Client: The target is dihydrolipoamide acyltransferase from Lactococcus: MTEIKLGTTFSVSTIVDESNIASTVGSGLLPIFATPMMIAQMEKAASELLAPFLEKGQTSVGIKIDVSHDKASPIGATITTTAKIIAVDRRQVDFEVISKDEKSLIGKGFHSRFIIDSQKFLEKLK

The starting minibinder is: GKFELDVPPDADDDTFMEIMMKAFDEEVEKNGGPDSKRGKMMLKMKKMAESAHNIWLIIVLFANFS

Here is the predicted structure of the unmutated complex.
Amino acid sequence: MTEIKLGTTFSVSTIVDESNIASTVGSGLLPIFATPMMIAQMEKAASELLAPFLEKGQTSVGIKIDVSHDKASPIGATITTTAKIIAVDRRQVDFEVISKDEKSLIGKGFHSRFIIDSQKFLEKLK
Amino acid sequence: GKFELDVPPDADDDTFMEIMMKAFDEEVEKNGGPDSKRGKMMLKMKKMAESAHNIWLIIVLFANFS
Repeated sequence: MTEIKLGTTFSVSTIVDESNIASTVGSGLLPIFATPMMIAQMEKAASELLAPFLEKGQTSVGIKIDVSHDKASPIGATITTTAKIIAVDRRQVDFEVISKDEKSLIGKGFHSRFIIDSQKFLEKLK
Repeated sequence: GKFELDVPPDADDDTFMEIMMKAFDEEVEKNGGPDSKRGKMMLKMKKMAESAHNIWLIIVLFANFS
């Protein structure tokens, strides 16, 4: 098992388009980057950051999100989201998450994931 | 948005699953129950996550409906 290192970061990016704006996903009426899509990108960054540290057959599941979405981003903007590992306690891993467009920070906060066995988790969902 | 599931860090997989499923069922009830429009959507999204093995979407589900 690879030891999970505090301070490790990972970034993902997307472009705001018709597929991820509030008016399309139903979270609002304006053609601006949807808050649920920002949160999904934060989870993606954290999940991908953590994956290389996990054993074969393990994954992680989000158990906490506490973020703000502070600025609107229009169609055509590039949204870059960075996760940073800030704490580890047994199966729980805590992250700081930050999203930015080209101009400024647009959202930030904290996210936590719980490490699980993929096979057992999927069996229990049935 | 804000969501939190209170899981002991030493919980085993079975305990975690019980906590998760209870929290999901409670959230469905808060959104009008399993027969409501929002509840039916939540149940569909859970089924999609099961089929796609896309577990990380569970937080997005809670954030969307909380």

Consultant: All the structures and outcomes we discuss come from computation, not laboratory measurement.

Client: The first design puts Asp12Ser and Ile59Val into the binder. Loop residue Asp12 grazes target Arg91, while Ile59, in the third helix, rests against target Glu43 and Gly62 through Ile65. What happens?

Consultant: Predicted binding is essentially unchanged, so the starting sequence remains the working design. Ser12 still grazes target Arg91, and the shorter Val59 makes no lasting contact, suggesting that the isoleucine's contacts are dispensable.

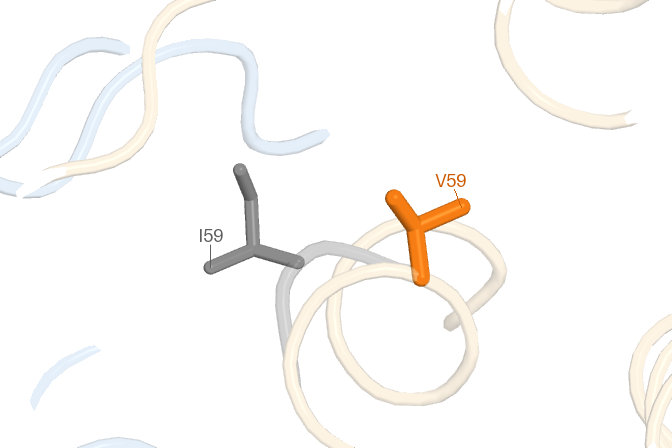
Ile59Val has no target residue near enough to draw; close-ups show the old side chain in gray, the new in orange and target residues in blue. These views use one predicted model apiece and draw its polar contacts as dashes; the text counts only contacts that most of the models share.

Client: What about Ile55Thr? This third-helix isoleucine touches target Val61 and Phe121.

Consultant: The calculation has no clear preference, and Ile55 stays. The smaller, more polar threonine loses those contacts, so they apparently contribute little.

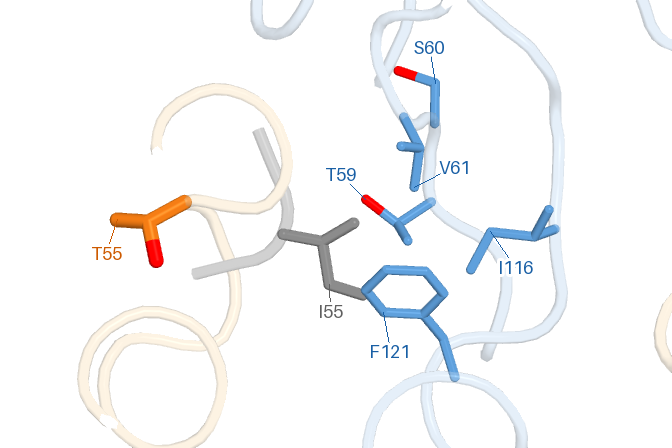
Ile55Thr is shown with target Val61, Ile116 and Phe121.

Client: And Phe16Gln, in the first helix? Phe16 sits among target Val61, Ile63, Phe114, Ile116 and Phe121.

Consultant: That is predicted to destabilize the complex, and no reliable bound arrangement emerges. A polar amide is probably a poor replacement for an aromatic ring in such hydrophobic surroundings.

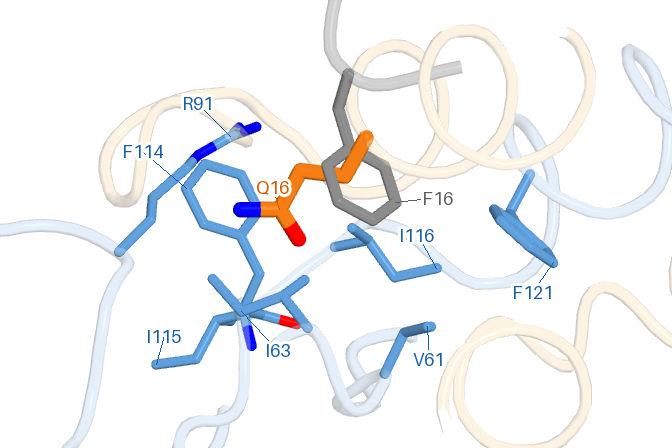
Phe16Gln is overlaid on the earlier pose, among target Val61, Ile63, Phe114, Ile116 and Phe121.

Client: In the same helix, how do Asp13Phe and Asp14Trp fare together? Asp13 forms a salt bridge with target Arg91, touches target Lys120 and lies near the like-charged target Asp117. Asp14 brushes target Lys124.

Consultant: The pair is disfavored by the calculation, and the binder's placement is uncertain. Trading two acids for bulky aromatics probably sacrifices attraction to these basic residues, though their separate effects are unknown.

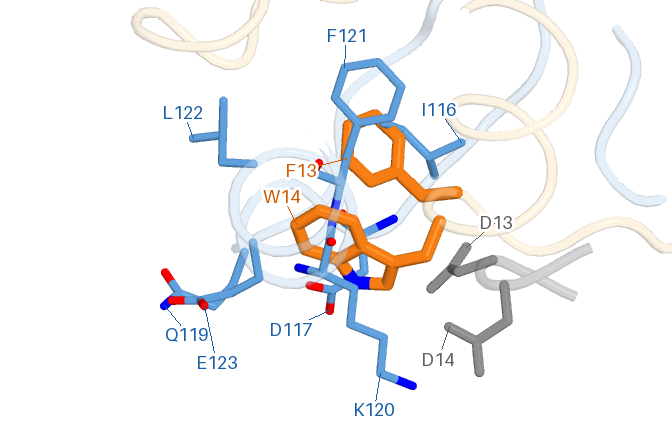
Asp13Phe and Asp14Trp are overlaid on the earlier pose near target Asp117, Lys120 and Phe121.

Client: What does Asp13Arg do alone, reversing the charge that pairs with target Arg91?

Consultant: It is predicted to diminish binding. The new contacts cannot be assigned, but a positive side chain would forfeit the salt bridge and could repel target Arg91 and Lys120.

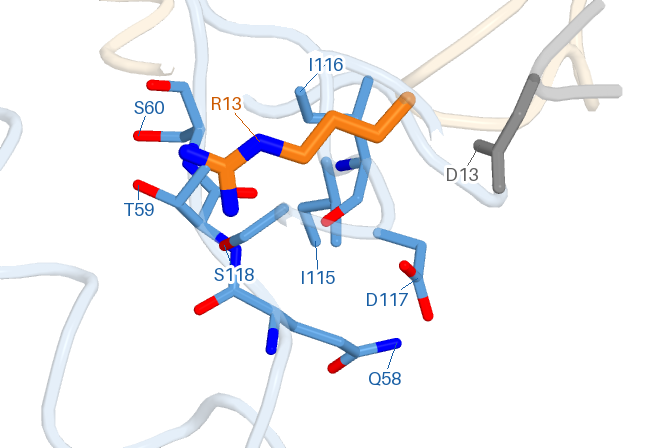
Asp13Arg is overlaid on the earlier pose near target Ile116, Asp117 and Ser118.

Client: Consider Glu4Arg with Phe16Asn. Glu4, on the binder's strand, makes a salt bridge to target Lys64, and Phe16 occupies the hydrophobic patch.

Consultant: The calculation disfavors this design and gives no dependable pose. Losing the ring may be explanation enough, as with Phe16Gln, so the charge reversal cannot be judged separately.

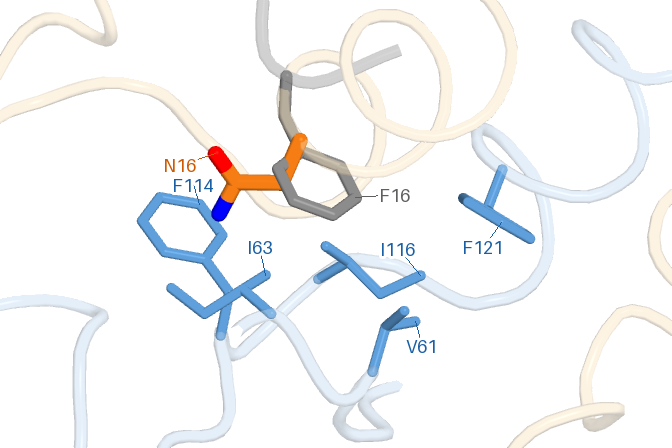
Phe16Asn is overlaid on the earlier pose beside target Val61, Ile63, Phe114, Ile116 and Phe121.

Client: How about Phe3Arg with Asp13Ile? Strand residue Phe3 touches target Ile63 and shares a backbone hydrogen bond with target Ile65, while Asp13 pairs with target Arg91.

Consultant: Together they are predicted to destabilize the complex, leaving its geometry unresolved. Every design replacing Asp13 suffers, consistent with a useful salt bridge, although Arg3 may also hurt here.

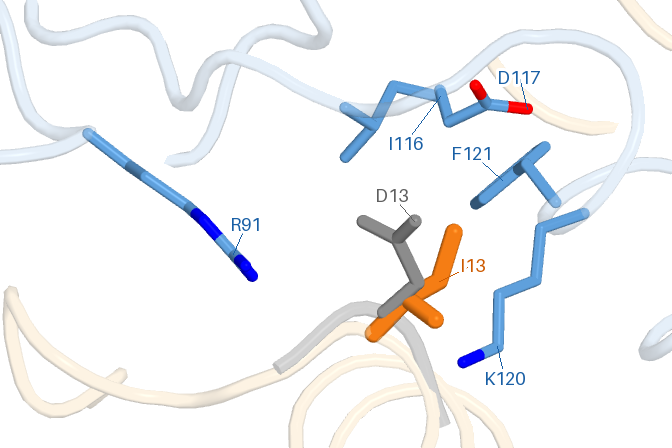
Asp13Ile appears with target Arg91, Asp117 and Lys120.

Client: And Asp10Leu? This loop aspartate lies against target Arg90 and forms a salt bridge with it.

Consultant: The substitution is predicted to diminish binding, with no trustworthy placement. Leucine is roughly similar in shape but uncharged, so the loss may reflect missing attraction or an altered loop conformation.

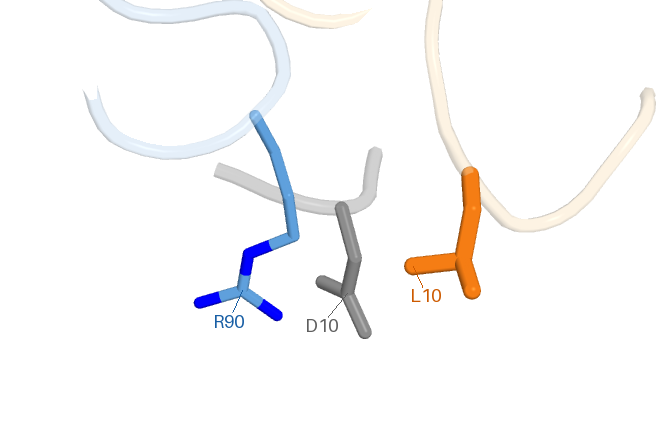
Asp10Leu is overlaid on the earlier pose beside target Arg90.

Client: On the strand, what comes of Lys2Phe with Leu5Lys? Lys2 contacts target Asp66. Leu5 meets target Ile63 through both packing and a backbone hydrogen bond.

Consultant: They are disfavored by the calculation, and their contacts are uncertain. Removing a positive charge beside an acid could hurt, as could placing one against a hydrophobic side chain.

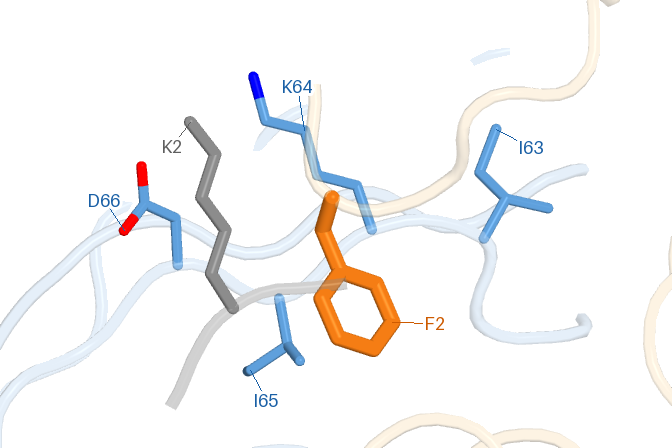
Lys2Phe is overlaid on the earlier pose along target Ile63 through Asp66.

Client: What about Gly1Thr? The glycine's backbone hydrogen-bonds to that of target Val67.

Consultant: Predicted stability stays about level, so the working design is still the original. Thr1 keeps the hydrogen bond and adds contact with target Ile39, without evident benefit.

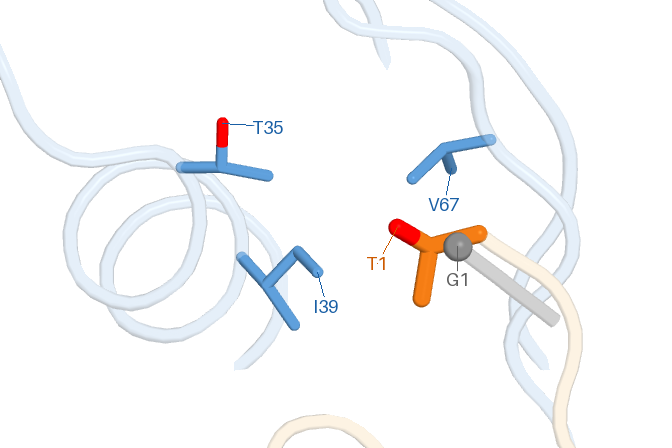
Gly1Thr is shown with target Thr35, Ile39 and Val67.

Client: How do Met17Phe and His53Asp fare? Met17, in the first helix, lies against target Phe121, Lys124 and Leu125. His53, in the third, touches target Leu122.

Consultant: The pair is predicted to stabilize the complex, and both enter the working design. Phe17 keeps the same partners, while Asp53 touches and hydrogen-bonds to target Thr59. Binder Asp13 also no longer sits close to target Asp117. A rigid ring may fit the target helix better, and the hydrogen bond may help, but neither substitution is isolated.

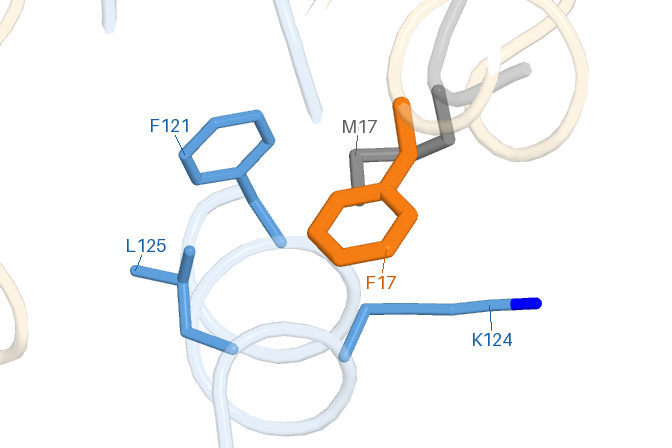
Met17Phe is shown with target Phe121, Lys124 and Leu125.

Client: From there, what about Glu4Pro with Phe17His? Glu4 currently rests on target Lys64, and Phe17 on target Phe121, Lys124 and Leu125.

Consultant: The calculation rates it about equal, and neither is kept. Pro4 only skims target Ile63 and Lys64, and His17 loses target Leu125. Binder Met21 and Ala52 gain contact with target Phe121, perhaps compensating.

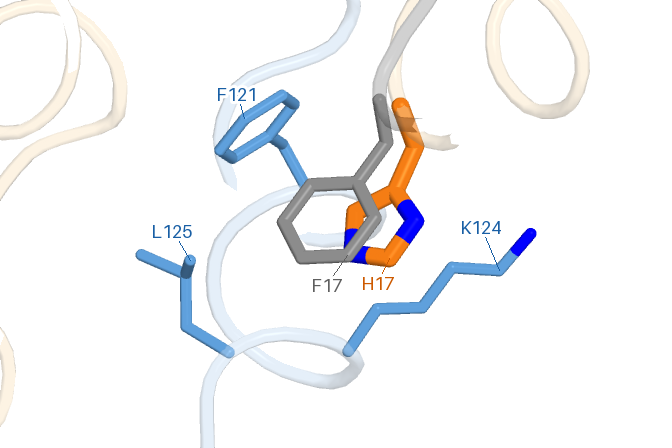
Phe17His appears beside target Phe121, Lys124 and Leu125.

Client: And Asn54His, at a third-helix position with no persistent target contact?

Consultant: Predicted binding hardly moves, so Asn54 stays. Some contacts shift elsewhere, but histidine does not engage the target either, which may explain the indifference.

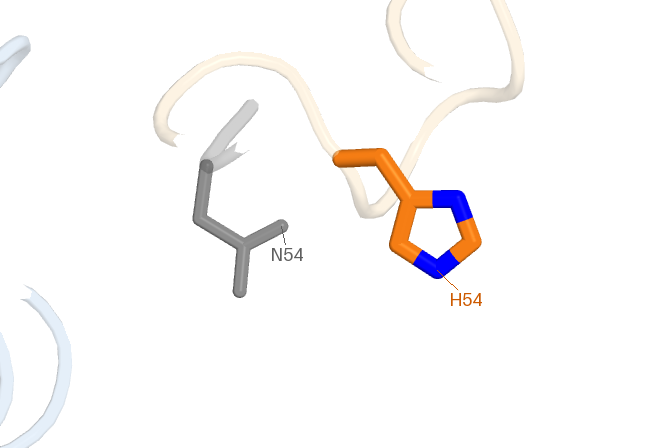
Asn54His is shown with no target residue near enough to draw.

Client: What of Asn54Gln with Ile58Arg, in that same helix? Neither original residue consistently touches the target in the working design.

Consultant: The computed effect is roughly neutral, and neither is adopted. Gln54 stays out of contact, while Arg58 forms a salt bridge with target Glu43. The cost of stripping water from the charges may offset their attraction.

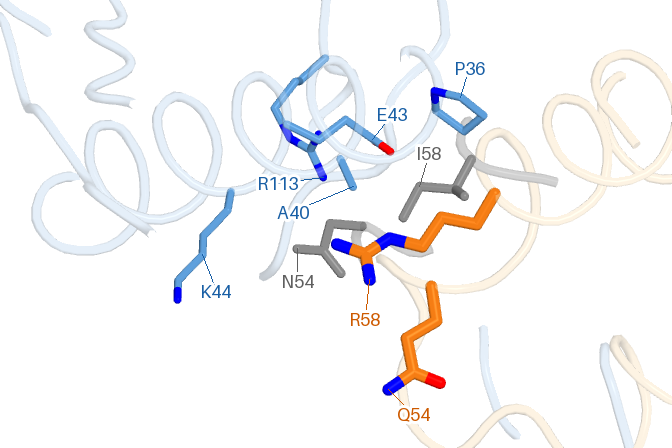
Asn54Gln and Ile58Arg are shown with target Glu43, Lys44 and Arg113.

Client: How does Val7Phe do? This loop valine nestles against target Ile63 and Phe114.

Consultant: It is predicted to destabilize the complex greatly, and the binder has no convincing placement. Both residues are hydrophobic, so the ring is probably too large for the space.

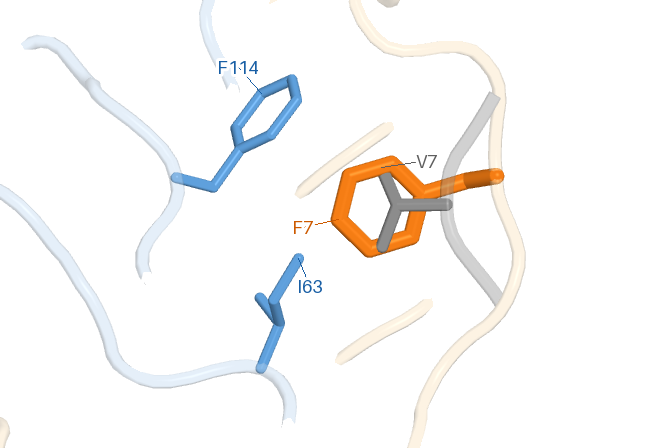
Val7Phe is shown beside target Ile63 and Phe114.

Client: And Leu5Trp with Met20Gln? Leu5 has its packing and backbone bond with target Ile63, while Met20, in the first helix, just reaches target Val61.

Consultant: This design is strongly disfavored by the calculation, with no reliable contacts to read. Tryptophan may crowd the strand pairing, or glutamine may disturb hydrophobic packing nearby.

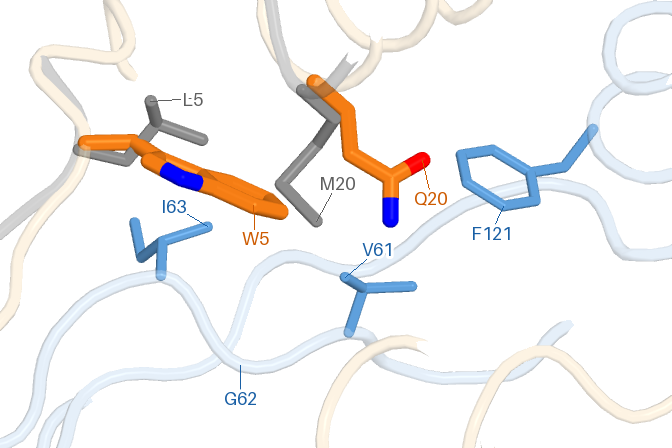
Leu5Trp and Met20Gln appear with target Val61, Gly62, Ile63 and Phe121.

Client: What about Lys46Leu with Asn54Glu? Lys46, in the second helix, lightly touches target Leu125, and Asn54 has no regular target partner.

Consultant: They are predicted to boost binding greatly, and both join the working design. Neither new residue holds a target contact, so direct contacts do not explain the gain. Elsewhere, binder Glu4 regains its salt bridge to target Lys64, and binder Ala52 meets target Val61. A more negative binder may suit this site's basic residues, which would fit the lack of gain with His54 or Gln54, but the credit cannot be divided.

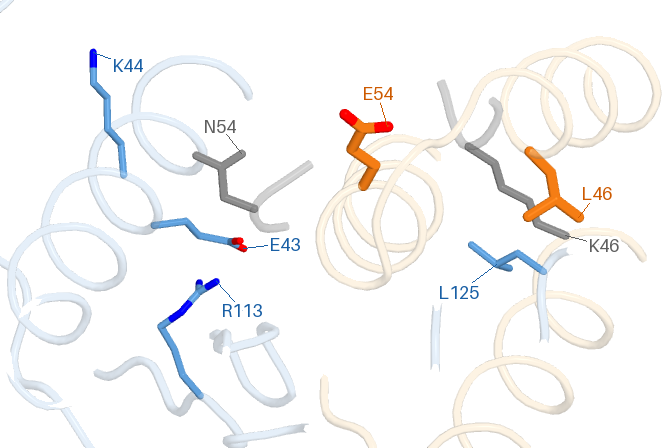
Lys46Leu and Asn54Glu are shown with target Glu43, Lys44, Arg113 and Leu125.

Client: And Ala52Pro? This third-helix alanine now contacts target Val61 and Phe121.

Consultant: It is favored by the calculation and carried forward. Pro52 fits against target Thr59, Ile116, Phe121 and Leu122. Binder Asp14 gains a salt bridge to target Lys120, and binder Met20 reaches target Phe121. The proline ring probably covers more hydrophobic surface and may steady the start of its helix.

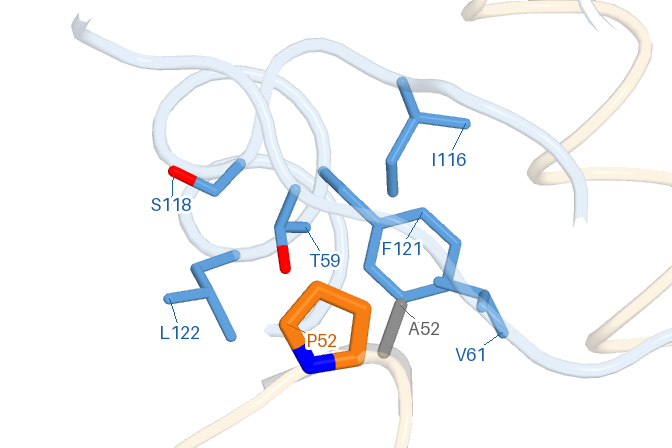
Ala52Pro is shown among target Thr59, Val61, Ile116, Phe121 and Leu122.

Client: Which design comes out best overall?

Consultant: The one carrying Met17Phe, Lys46Leu, Ala52Pro, His53Asp and Asn54Glu. It is strongly favored over the start, and its interface is confidently predicted. Its sequence is: GKFELDVPPDADDDTFFEIMMKAFDEEVEKNGGPDSKRGKMMLKMLKMAESPDEIWLIIVLFANFS

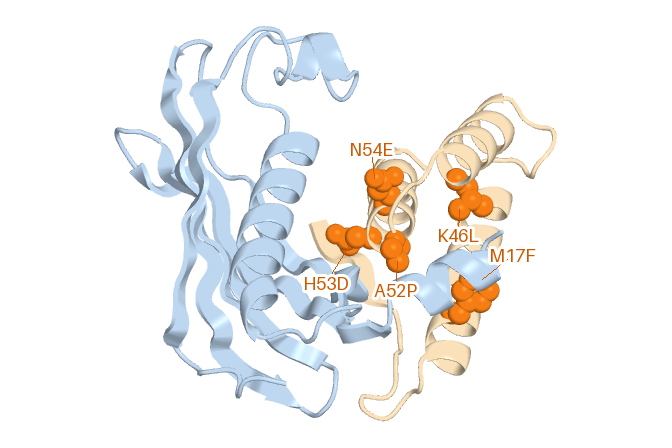
The final complex shows the target in pale blue, the binder in pale orange and the substituted side chains as orange spheres.

Client: So what does this target want from a binder?

Consultant: The predictions favor a binder strand whose positions 1, 3 and 5 pair through the backbone with target Val67, Ile65 and Ile63. Beside it, binder Leu5 and Val7 supply moderately sized aliphatic side chains, and Phe16 sets an aromatic ring into the target's hydrophobic patch. Binder Phe17 and Pro52 extend the packing around target Phe121, with position 17 appearing fairly tolerant.

Around that core, the predictions favor acids. Keep binder Asp10 by target Arg90 and binder Asp13 by target Arg91. In the final model, binder Asp14 pairs with target Lys120 and Lys124, and binder Asp53 with target Arg113. Binder Leu46, which ends up against target Leu125, and Glu54 are supported only as a pair.

Avoid polar amides at position 16, extra bulk at 7 and loss of the acids at 10 or 13. Charge or bulk at 5 is also suspect, though seen only alongside other substitutions. An added contact, as at 1 or 58, does not necessarily improve predicted binding.